# Tuning a nanobody against ArsD, swap by swap

The target is ArsD, the arsenical resistance operon repressor, from Bacillales.

Target sequence: MAKIRIYDPALCCPTGVCGPSVDPELTRIATALFMLEKKGADVARYNLGSEPQAFIDEKNVNQLLNDKGTEALPVVVVNDKVELTGKYPTNEQLAKWTGISVQELTKEPKKMKGIELL

The binder is a nanobody, a single antibody domain whose framework carries three binding loops, CDR1 to CDR3.

Starting sequence: QVQLQESGGGLVQPGGSLRLSCAASGFTSHELLMSWVRQAPGEGREWVSSISYEDGEIYYADSVKGRFTIARDNVKNTLYLLMDSLKSDDTAVYYCARLGRDPYGRLMLYWGQGTQVTVSS

Structure prediction before any mutation:
């Protein structure tokens, strides 16, 4: 089961549901990562605005920020190797890396509406 | 040598206001990001607000949105946090943080010493 680290841009709302409109991509990734964590996957998510130290500690992310600026974000690191820049992984990619089915990554989103995500 | 120095903390009643300042000195390049982070007694650090240098984008934690205002004076190299409608939950040490480059171009995170804000009736 792969180690997955997602390095977000400075976000006010990582779940996508905190403003007047819903960002479905942010909601999708937040749900998928929550379900992966519940299944025991080694996943973590960092926000540039609130957790800048994490972006320094991961040398590959630091180098991308040095080279490309914040347009490199989000950055997805899998087993200490950069797999994606500028976009979030699909549920299919997450399933491939973790061995947890796509169906498990979307299960029970309705039951989680009243629970803090991430 | 580089330094971040916070000031403006103090004791205030609920509903009151304070302005925090963070003076930066000794830096030879502009930052990527400056932030306010607070730590209440017995708690971990909680991010409060950030301002990006490149695009001037401003970000707030939900807990302070609408009550706090971050501002930056590039001439004085000073970051501000204007805090209104203060609540007892805002009691904390407030730290200034700077994400910037050292003289070798490496991204570094610099911290100030903190300033105490106490909201008590």
């Amino acid at each position: 089961m792969a180690k997955i680290r997602i390095y977000d841009p400075a976000l006010c709302c990582p779940t996508g549901v905190c403003g007047p409109s819903v960002d479905p991509e942010l909601t999708r990734i937040a749900t998928a990562l929550f379900m992966l964590e519940k299944k025991g996957a080694d996943v973590a998510r960092y926000n540039l605005g609130s957790e800048p130290q994490a972006f320094i500690d991961e040398k590959n992310v630091n180098q991308l920020l040095n080279d490309k600026g914040t347009e490199a974000l989000p950055v997805v690191v899998v087993n200490d190797k950069v797999e994606l820049t500028g976009k979030y992984p699909t549920n299919e990619q997450l399933a491939k890396w973790t061995g947890i089915s796509v169906q498990e990554l979307t299960k029970e989103p309705k039951k989680m509406k009243g629970i803090e995500l991430l | 040598q580089v330094q971040l120095q916070e000031s403006g903390g103090g004791l205030v009643q609920p509903g009151g206001s304070l302005r925090l300042s963070c003076a930066a000195s000794g830096f030879t390049s502009h930052e990527l990001l400056m932030s306010w982070v607070r730590q209440a007694p017995g708690e971990g650090r909680e991010w409060v607000s950030s301002i990006s240098y490149e695009d001037g984008e401003i970000y707030y934690a939900d807990s302070v949105k609408g009550r706090f205002t971050i501002a930056r004076d590039n001439v004085k190299n000073t970051l501000y946090l204007l805090m209104d409608s203060l609540k007892s939950d805002d009691t904390a040490v407030y730290y200034c943080a700077r994400l910037g480059r050292d003289p070798y171009g490496r991204l570094m995170l610099y911290w100030g010493q903190g300033t105490q804000v106490t909201v008590s009736s």

The site on ArsD combines loops (A10 to C12, L48 to S50) with helical residues, including P52, Q53, I56, N62, L65, N66 and T70. Numbering is sequential along each chain, with no antibody scheme.

All structures and binding outcomes here are computed, not measured. Each trial modifies the best design so far, called the parent.

## Trial 1: L107→S

In CDR3, L107 rests against the target's N62 and L65. Does serine undermine what the parent does well?

Result: Yes, predicted binding weakens.

The variant has no reliable pose. Serine is small and polar, so it probably cannot replace leucine's hydrophobic contact with the helix.

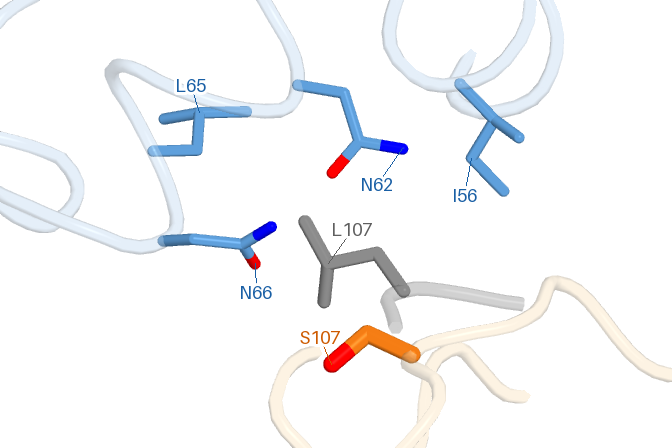
L107→S laid onto the parent's pose, with the old side chain gray, the new one orange, and target residues I56, N62, L65 and N66 blue. Dashes in these pictures mark polar contacts in a single prediction; some don't hold up in repeat predictions, and the text doesn't count them.

## Trial 2: S35→N

S35 in CDR1 only grazes the target's G49. Which binds more strongly, the asparagine variant or the parent?

Result: The parent is predicted to be stronger.

No dependable pose emerges. The larger side chain may lack room beside the target's loop.

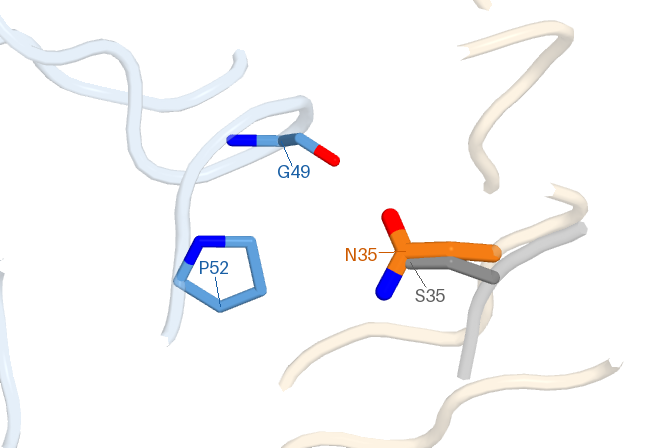
S35→N beside target residues G49 and P52.

## Trial 3: L32→I and G105→T

L32 in CDR1 has no consistent target contact, and G105 in CDR3 just brushes the target's N66. What do these swaps do to binding?

Result: Predicted binding improves, and both carry forward.

I32 lightly touches the target's L48, L65 and T70, while T105 still brushes N66. The binder's R101 gains a hydrogen bond to the target's D67 backbone and contact with G69, and the binder's D102 backbone bonds to N66. The loops may settle better, but neither swap can take sole credit.

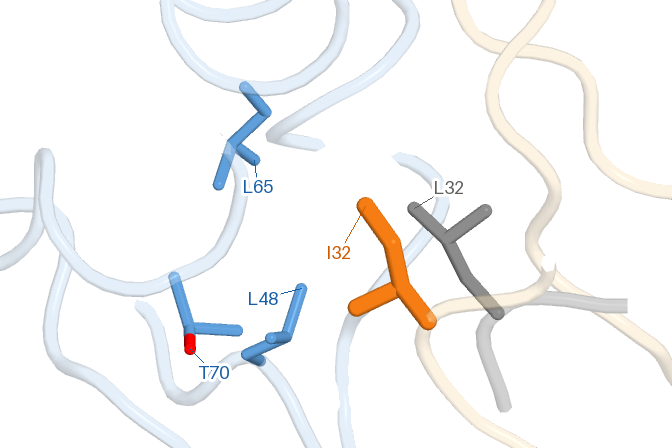
L32→I beside target residues L48, L65 and T70.

## Trial 4: T105→G and L109→D

In CDR3, T105 skims the target's N66, while L109 lies against its P52 and I56. Does this pair undercut the parent?

Result: Yes, predicted binding is far worse.

The variant finds no convincing pose. Burying a charged aspartate against nonpolar residues is a likely cost, though the swaps are not separated here.

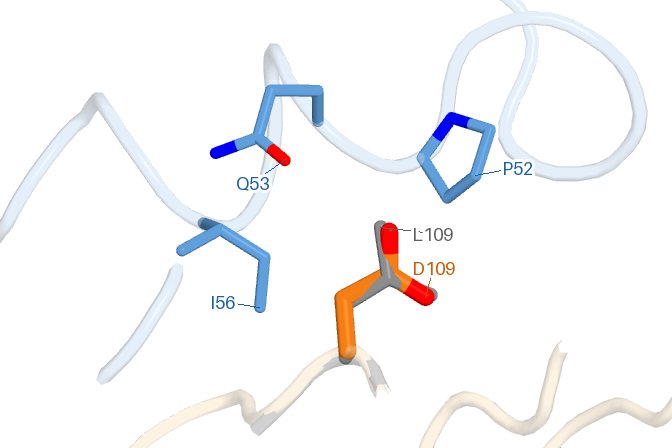
L109→D laid onto the parent's pose, with target residues P52, Q53 and I56.

## Trial 5: E54→Q

E54 in CDR2 hydrogen-bonds to the target's T70. How does glutamine, similar in shape but neutral, rank against the parent?

Result: The parent is expected to bind more strongly.

Q54 keeps the bond to T70, so the contacts do not explain the loss.

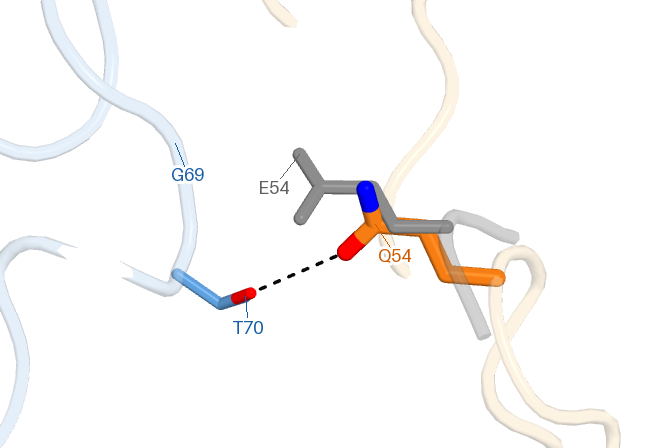
E54→Q beside target residues G69 and T70.

## Trial 6: Y59→W and L107→Y

Y59 in CDR2 covers the target's A10, L11 and C12 and bonds to the A10 backbone. The binder's L107 nestles among the target's I56, N62, L65 and N66, its backbone bonding to both asparagines. What do larger side chains mean for binding?

Result: Modelled binding drops sharply.

There is no trustworthy pose. Either bulkier ring could crowd a surface that already fits closely.

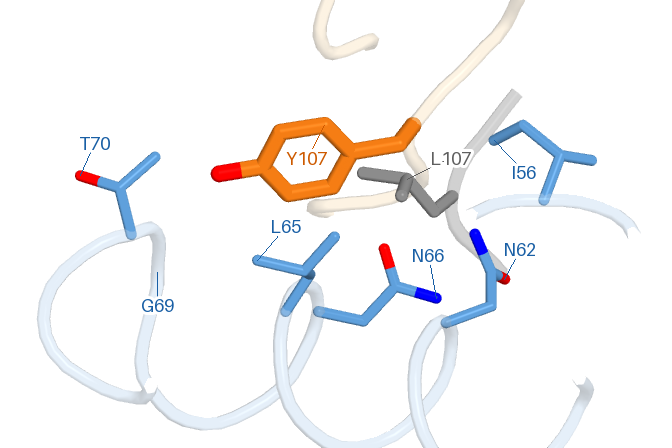
L107→Y among target residues I56, N62, L65, N66, G69 and T70.

## Trial 7: S52→M

The binder's S52, in CDR2, makes no lasting contact with ArsD. Does methionine undermine the parent?

Result: No, predicted binding improves, and M52 joins the parent.

M52 packs against the target's A10, probably because its long, flexible, nonpolar side chain spans a gap that serine cannot. The binder's I32 and S50 also settle against the target's L65 and G49, respectively, while its L99 loses contact with the target's L48.

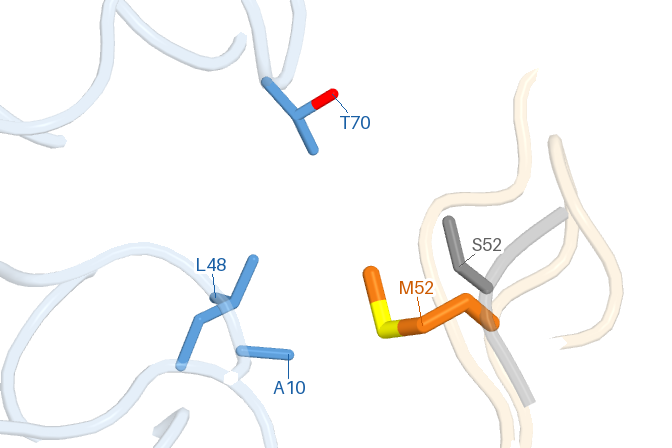
S52→M beside target residues A10, L48 and T70.

## Trial 8: R101→T

R101 in CDR3 bonds to the target's backbone at N66 and D67 and leans on N66 and G69. Which is stronger, the threonine variant or the parent?

Result: The prediction favors the parent.

T101 still touches N66 but loses those bonds, and the binder's I32, D102 and L107 also give up contacts. Threonine seems too short to do arginine's job.

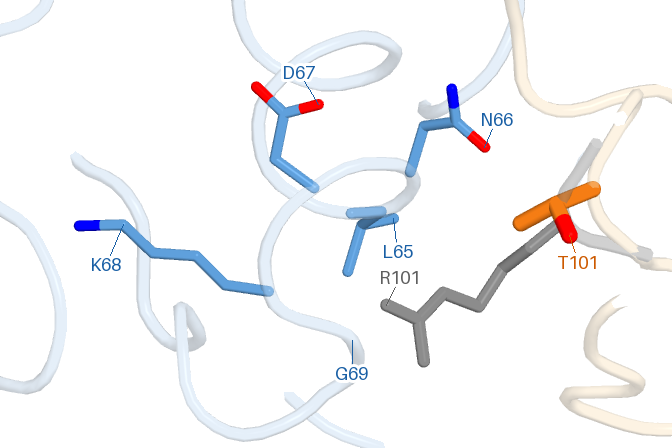
R101→T beside target residues L65 through G69.

## Trial 9: T105→G and L109→H

The binder's T105 grazes the target's N66, and its L109 covers the target's P52, Q53 and I56. How does binding respond to this pair?

Result: Predicted binding is greatly reduced.

H109 keeps P52 and Q53, adding a hydrogen bond to the latter, but loses I56. The G105 backbone bonds to N66, while the binder's R101 lets go of the target's D67 and G69. New polar contacts may not repay leucine's lost packing, though neither swap is isolated.

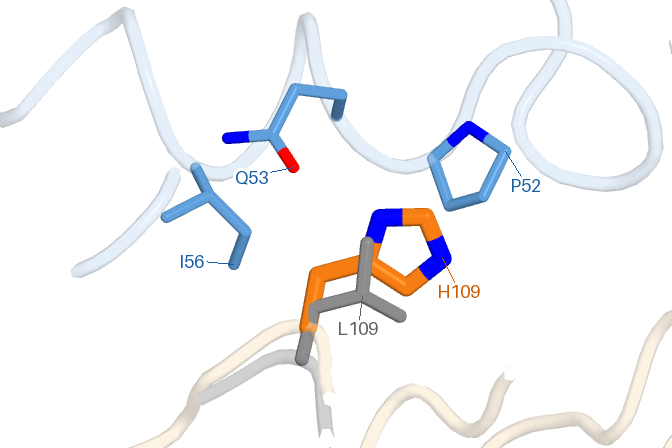
L109→H beside target residues P52, Q53 and I56.

## Trial 10: I58→E

I58 in CDR2 has no regular contact with the target. Does a negative charge here set the parent back?

Result: No, predicted binding keeps pace, and the parent stays.

E58 does not engage the target either, which likely explains the tolerance.

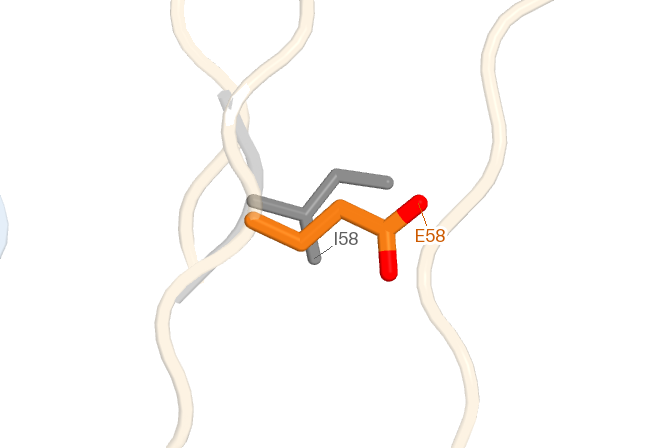
I58→E, with no target residue close enough to draw.

## Trial 11: M52→V and R101→N

The binder's M52 rests on the target's A10, and its R101 holds the target's N66, D67 and G69. How does the shorter pair rank against the parent?

Result: The parent is modelled as stronger.

V52 hardly reaches A10, and N101 bonds to N66 without arginine's hold on the backbone. Lost reach at either position could be responsible.

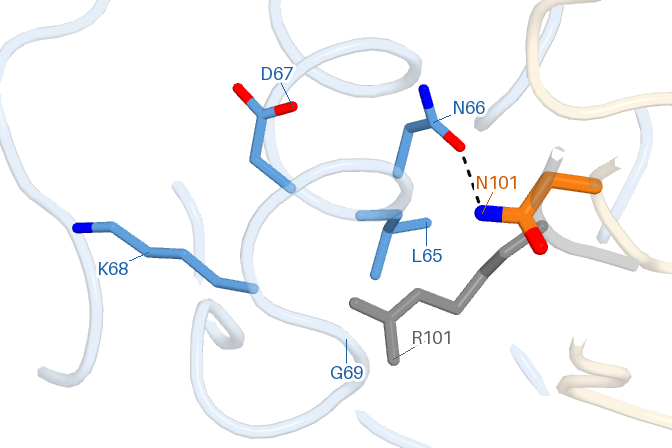
R101→N beside target residues L65 through G69.

## Trial 12: S50→R and Y59→S

In CDR2, the binder's S50 touches the target's G49 and bonds to its backbone. The binder's Y59 lies along the target's A10 to C12, bonding to the A10 backbone. What follows from swapping both?

Result: Predicted binding is about the same, so neither carries forward.

S59 merely brushes C12, but R50 takes over the bond to A10 while still touching G49. One swap may be compensating for the other.

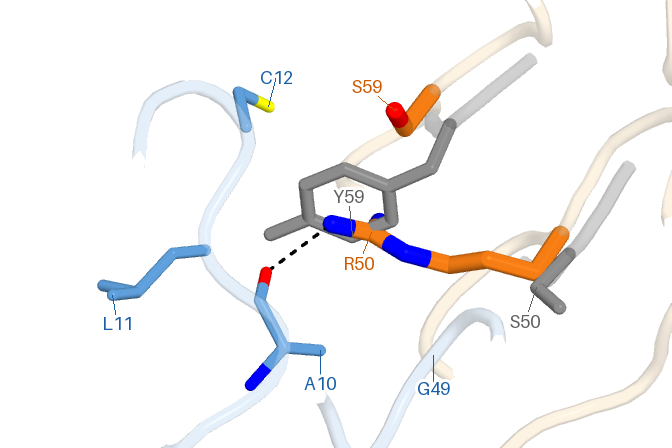
S50→R and Y59→S beside target residues A10, L11, C12 and G49.

## Trial 13: E57→S and T105→G

E57 in CDR2 has no stable target contact, and T105 in CDR3 skims the target's N66. Do these swaps undermine the parent?

Result: No, they are predicted to build on it, and both carry forward.

The G105 backbone bonds to N66, and the binder's R101 trades the target's D67 and G69 for further bonding to N66. S57 still makes no steady contact, so contacts cannot explain any part it plays. Since glycine at 105 fits an improved design, the L109 swaps are the likelier cause of the losses in trials 4 and 9.

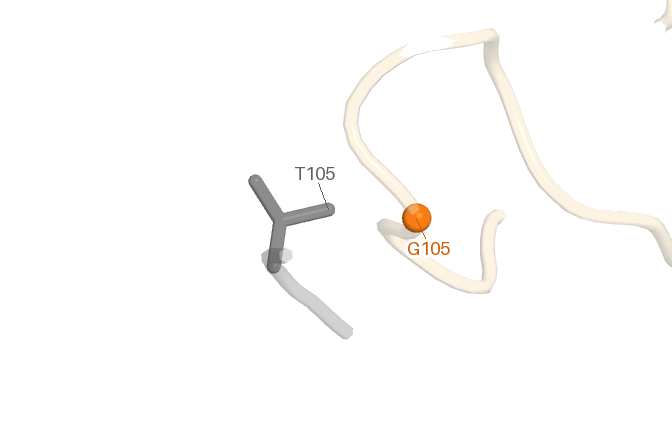
T105→G with the old binder laid onto the new pose, and no target residue close enough to draw.

## Trial 14: R101→S and G105→K

The binder's R101 packs against the target's N66 and bonds to its side chain and backbone. G105 bonds to the same residue through its own backbone. Which binds more strongly, variant or parent?

Result: The parent, by a wide predicted margin.

Both new residues bond to N66, but arginine's packing and its hold on the target backbone vanish. That loss may explain the drop, though replacing flexible glycine could contribute.

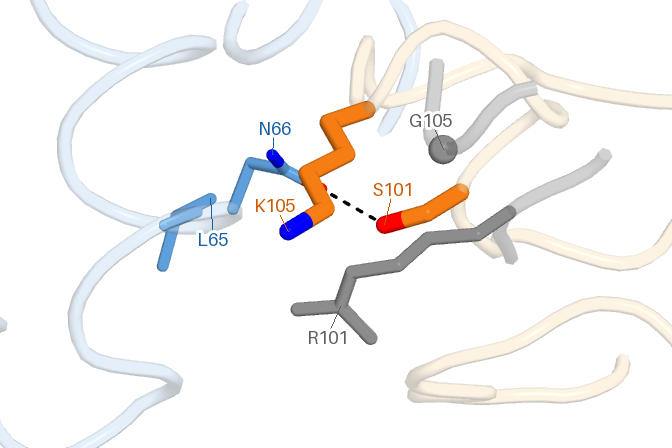
R101→S and G105→K beside target residues L65 and N66.

## Trial 15: R101→N and G105→A

Again, the parent's R101 and G105 converge on the target's N66. What is the effect of asparagine and alanine?

Result: Computed binding is much weaker.

N101 touches N66 and bonds to its backbone, and A105 keeps glycine's bond. However, the binder's I32, E54 and L107 lose contacts with the target's L65, T70 and N66, respectively. The pair may shift how the nanobody sits on the helices.

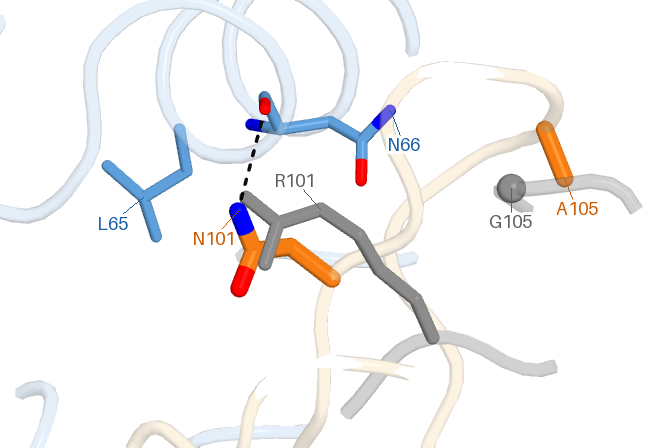
R101→N and G105→A beside target residues L65 and N66.

## Trial 16: L33→G

L33 in CDR1 presses against the target's L48 and P52. Does glycine undermine the parent?

Result: Yes, predicted binding falls steeply.

G33 makes no sustained contact. Removing the side chain probably leaves a hydrophobic gap, even though the binder's M52 now reaches the target's L48.

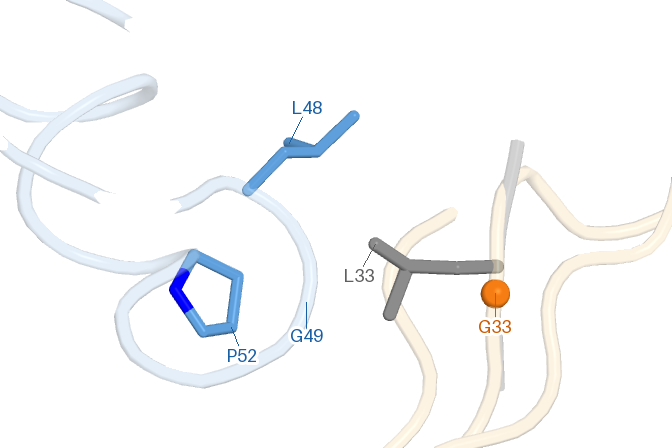
L33→G beside target residues L48, G49 and P52.

## The final design

The best design comes from trial 13. It carries L32→I, S52→M and E57→S, with position 105 back at glycine. It is predicted to bind far better than the start, with a confidently modelled interface.

Final sequence: QVQLQESGGGLVQPGGSLRLSCAASGFTSHEILMSWVRQAPGEGREWVSSIMYEDGSIYYADSVKGRFTIARDNVKNTLYLLMDSLKSDDTAVYYCARLGRDPYGRLMLYWGQGTQVTVSS

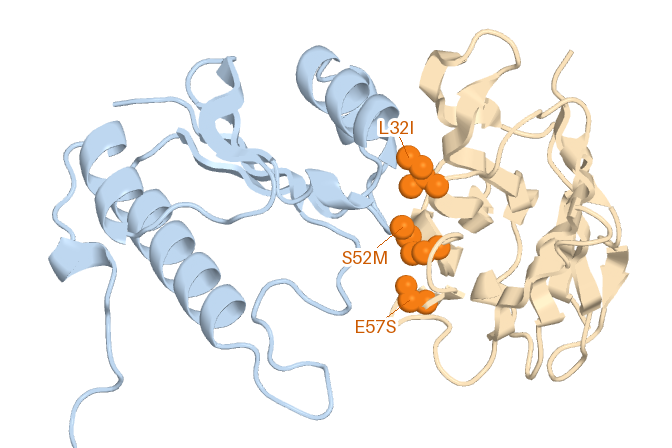
The final complex, with ArsD pale blue, the nanobody pale orange, and side chains that differ from the start as orange spheres.

## What ArsD wants from a binder

The predictions favor well-fitted nonpolar side chains: binder L33 on the target's L48 and P52, binder L107 on its L65 and N66, and binder L109 on its P52 and Q53. A long methionine at binder position 52 adds contact with the target's A10.

Hydrogen bonds surround this packing. The models prefer the binder's R101 at the target's N66, alongside the G105 backbone, and its E54 at the target's T70. The binder's W47, never varied, and S50 hold the target's G49 backbone, while its Y59 covers the target's A10 to C12, although R50 with S59 serves about equally.

The predictions argue against shortening R101, removing the L33 side chain, or placing serine at 107 or asparagine at 35. Paired swaps also caution against polar residues at 109 and larger rings at 59 and 107 together.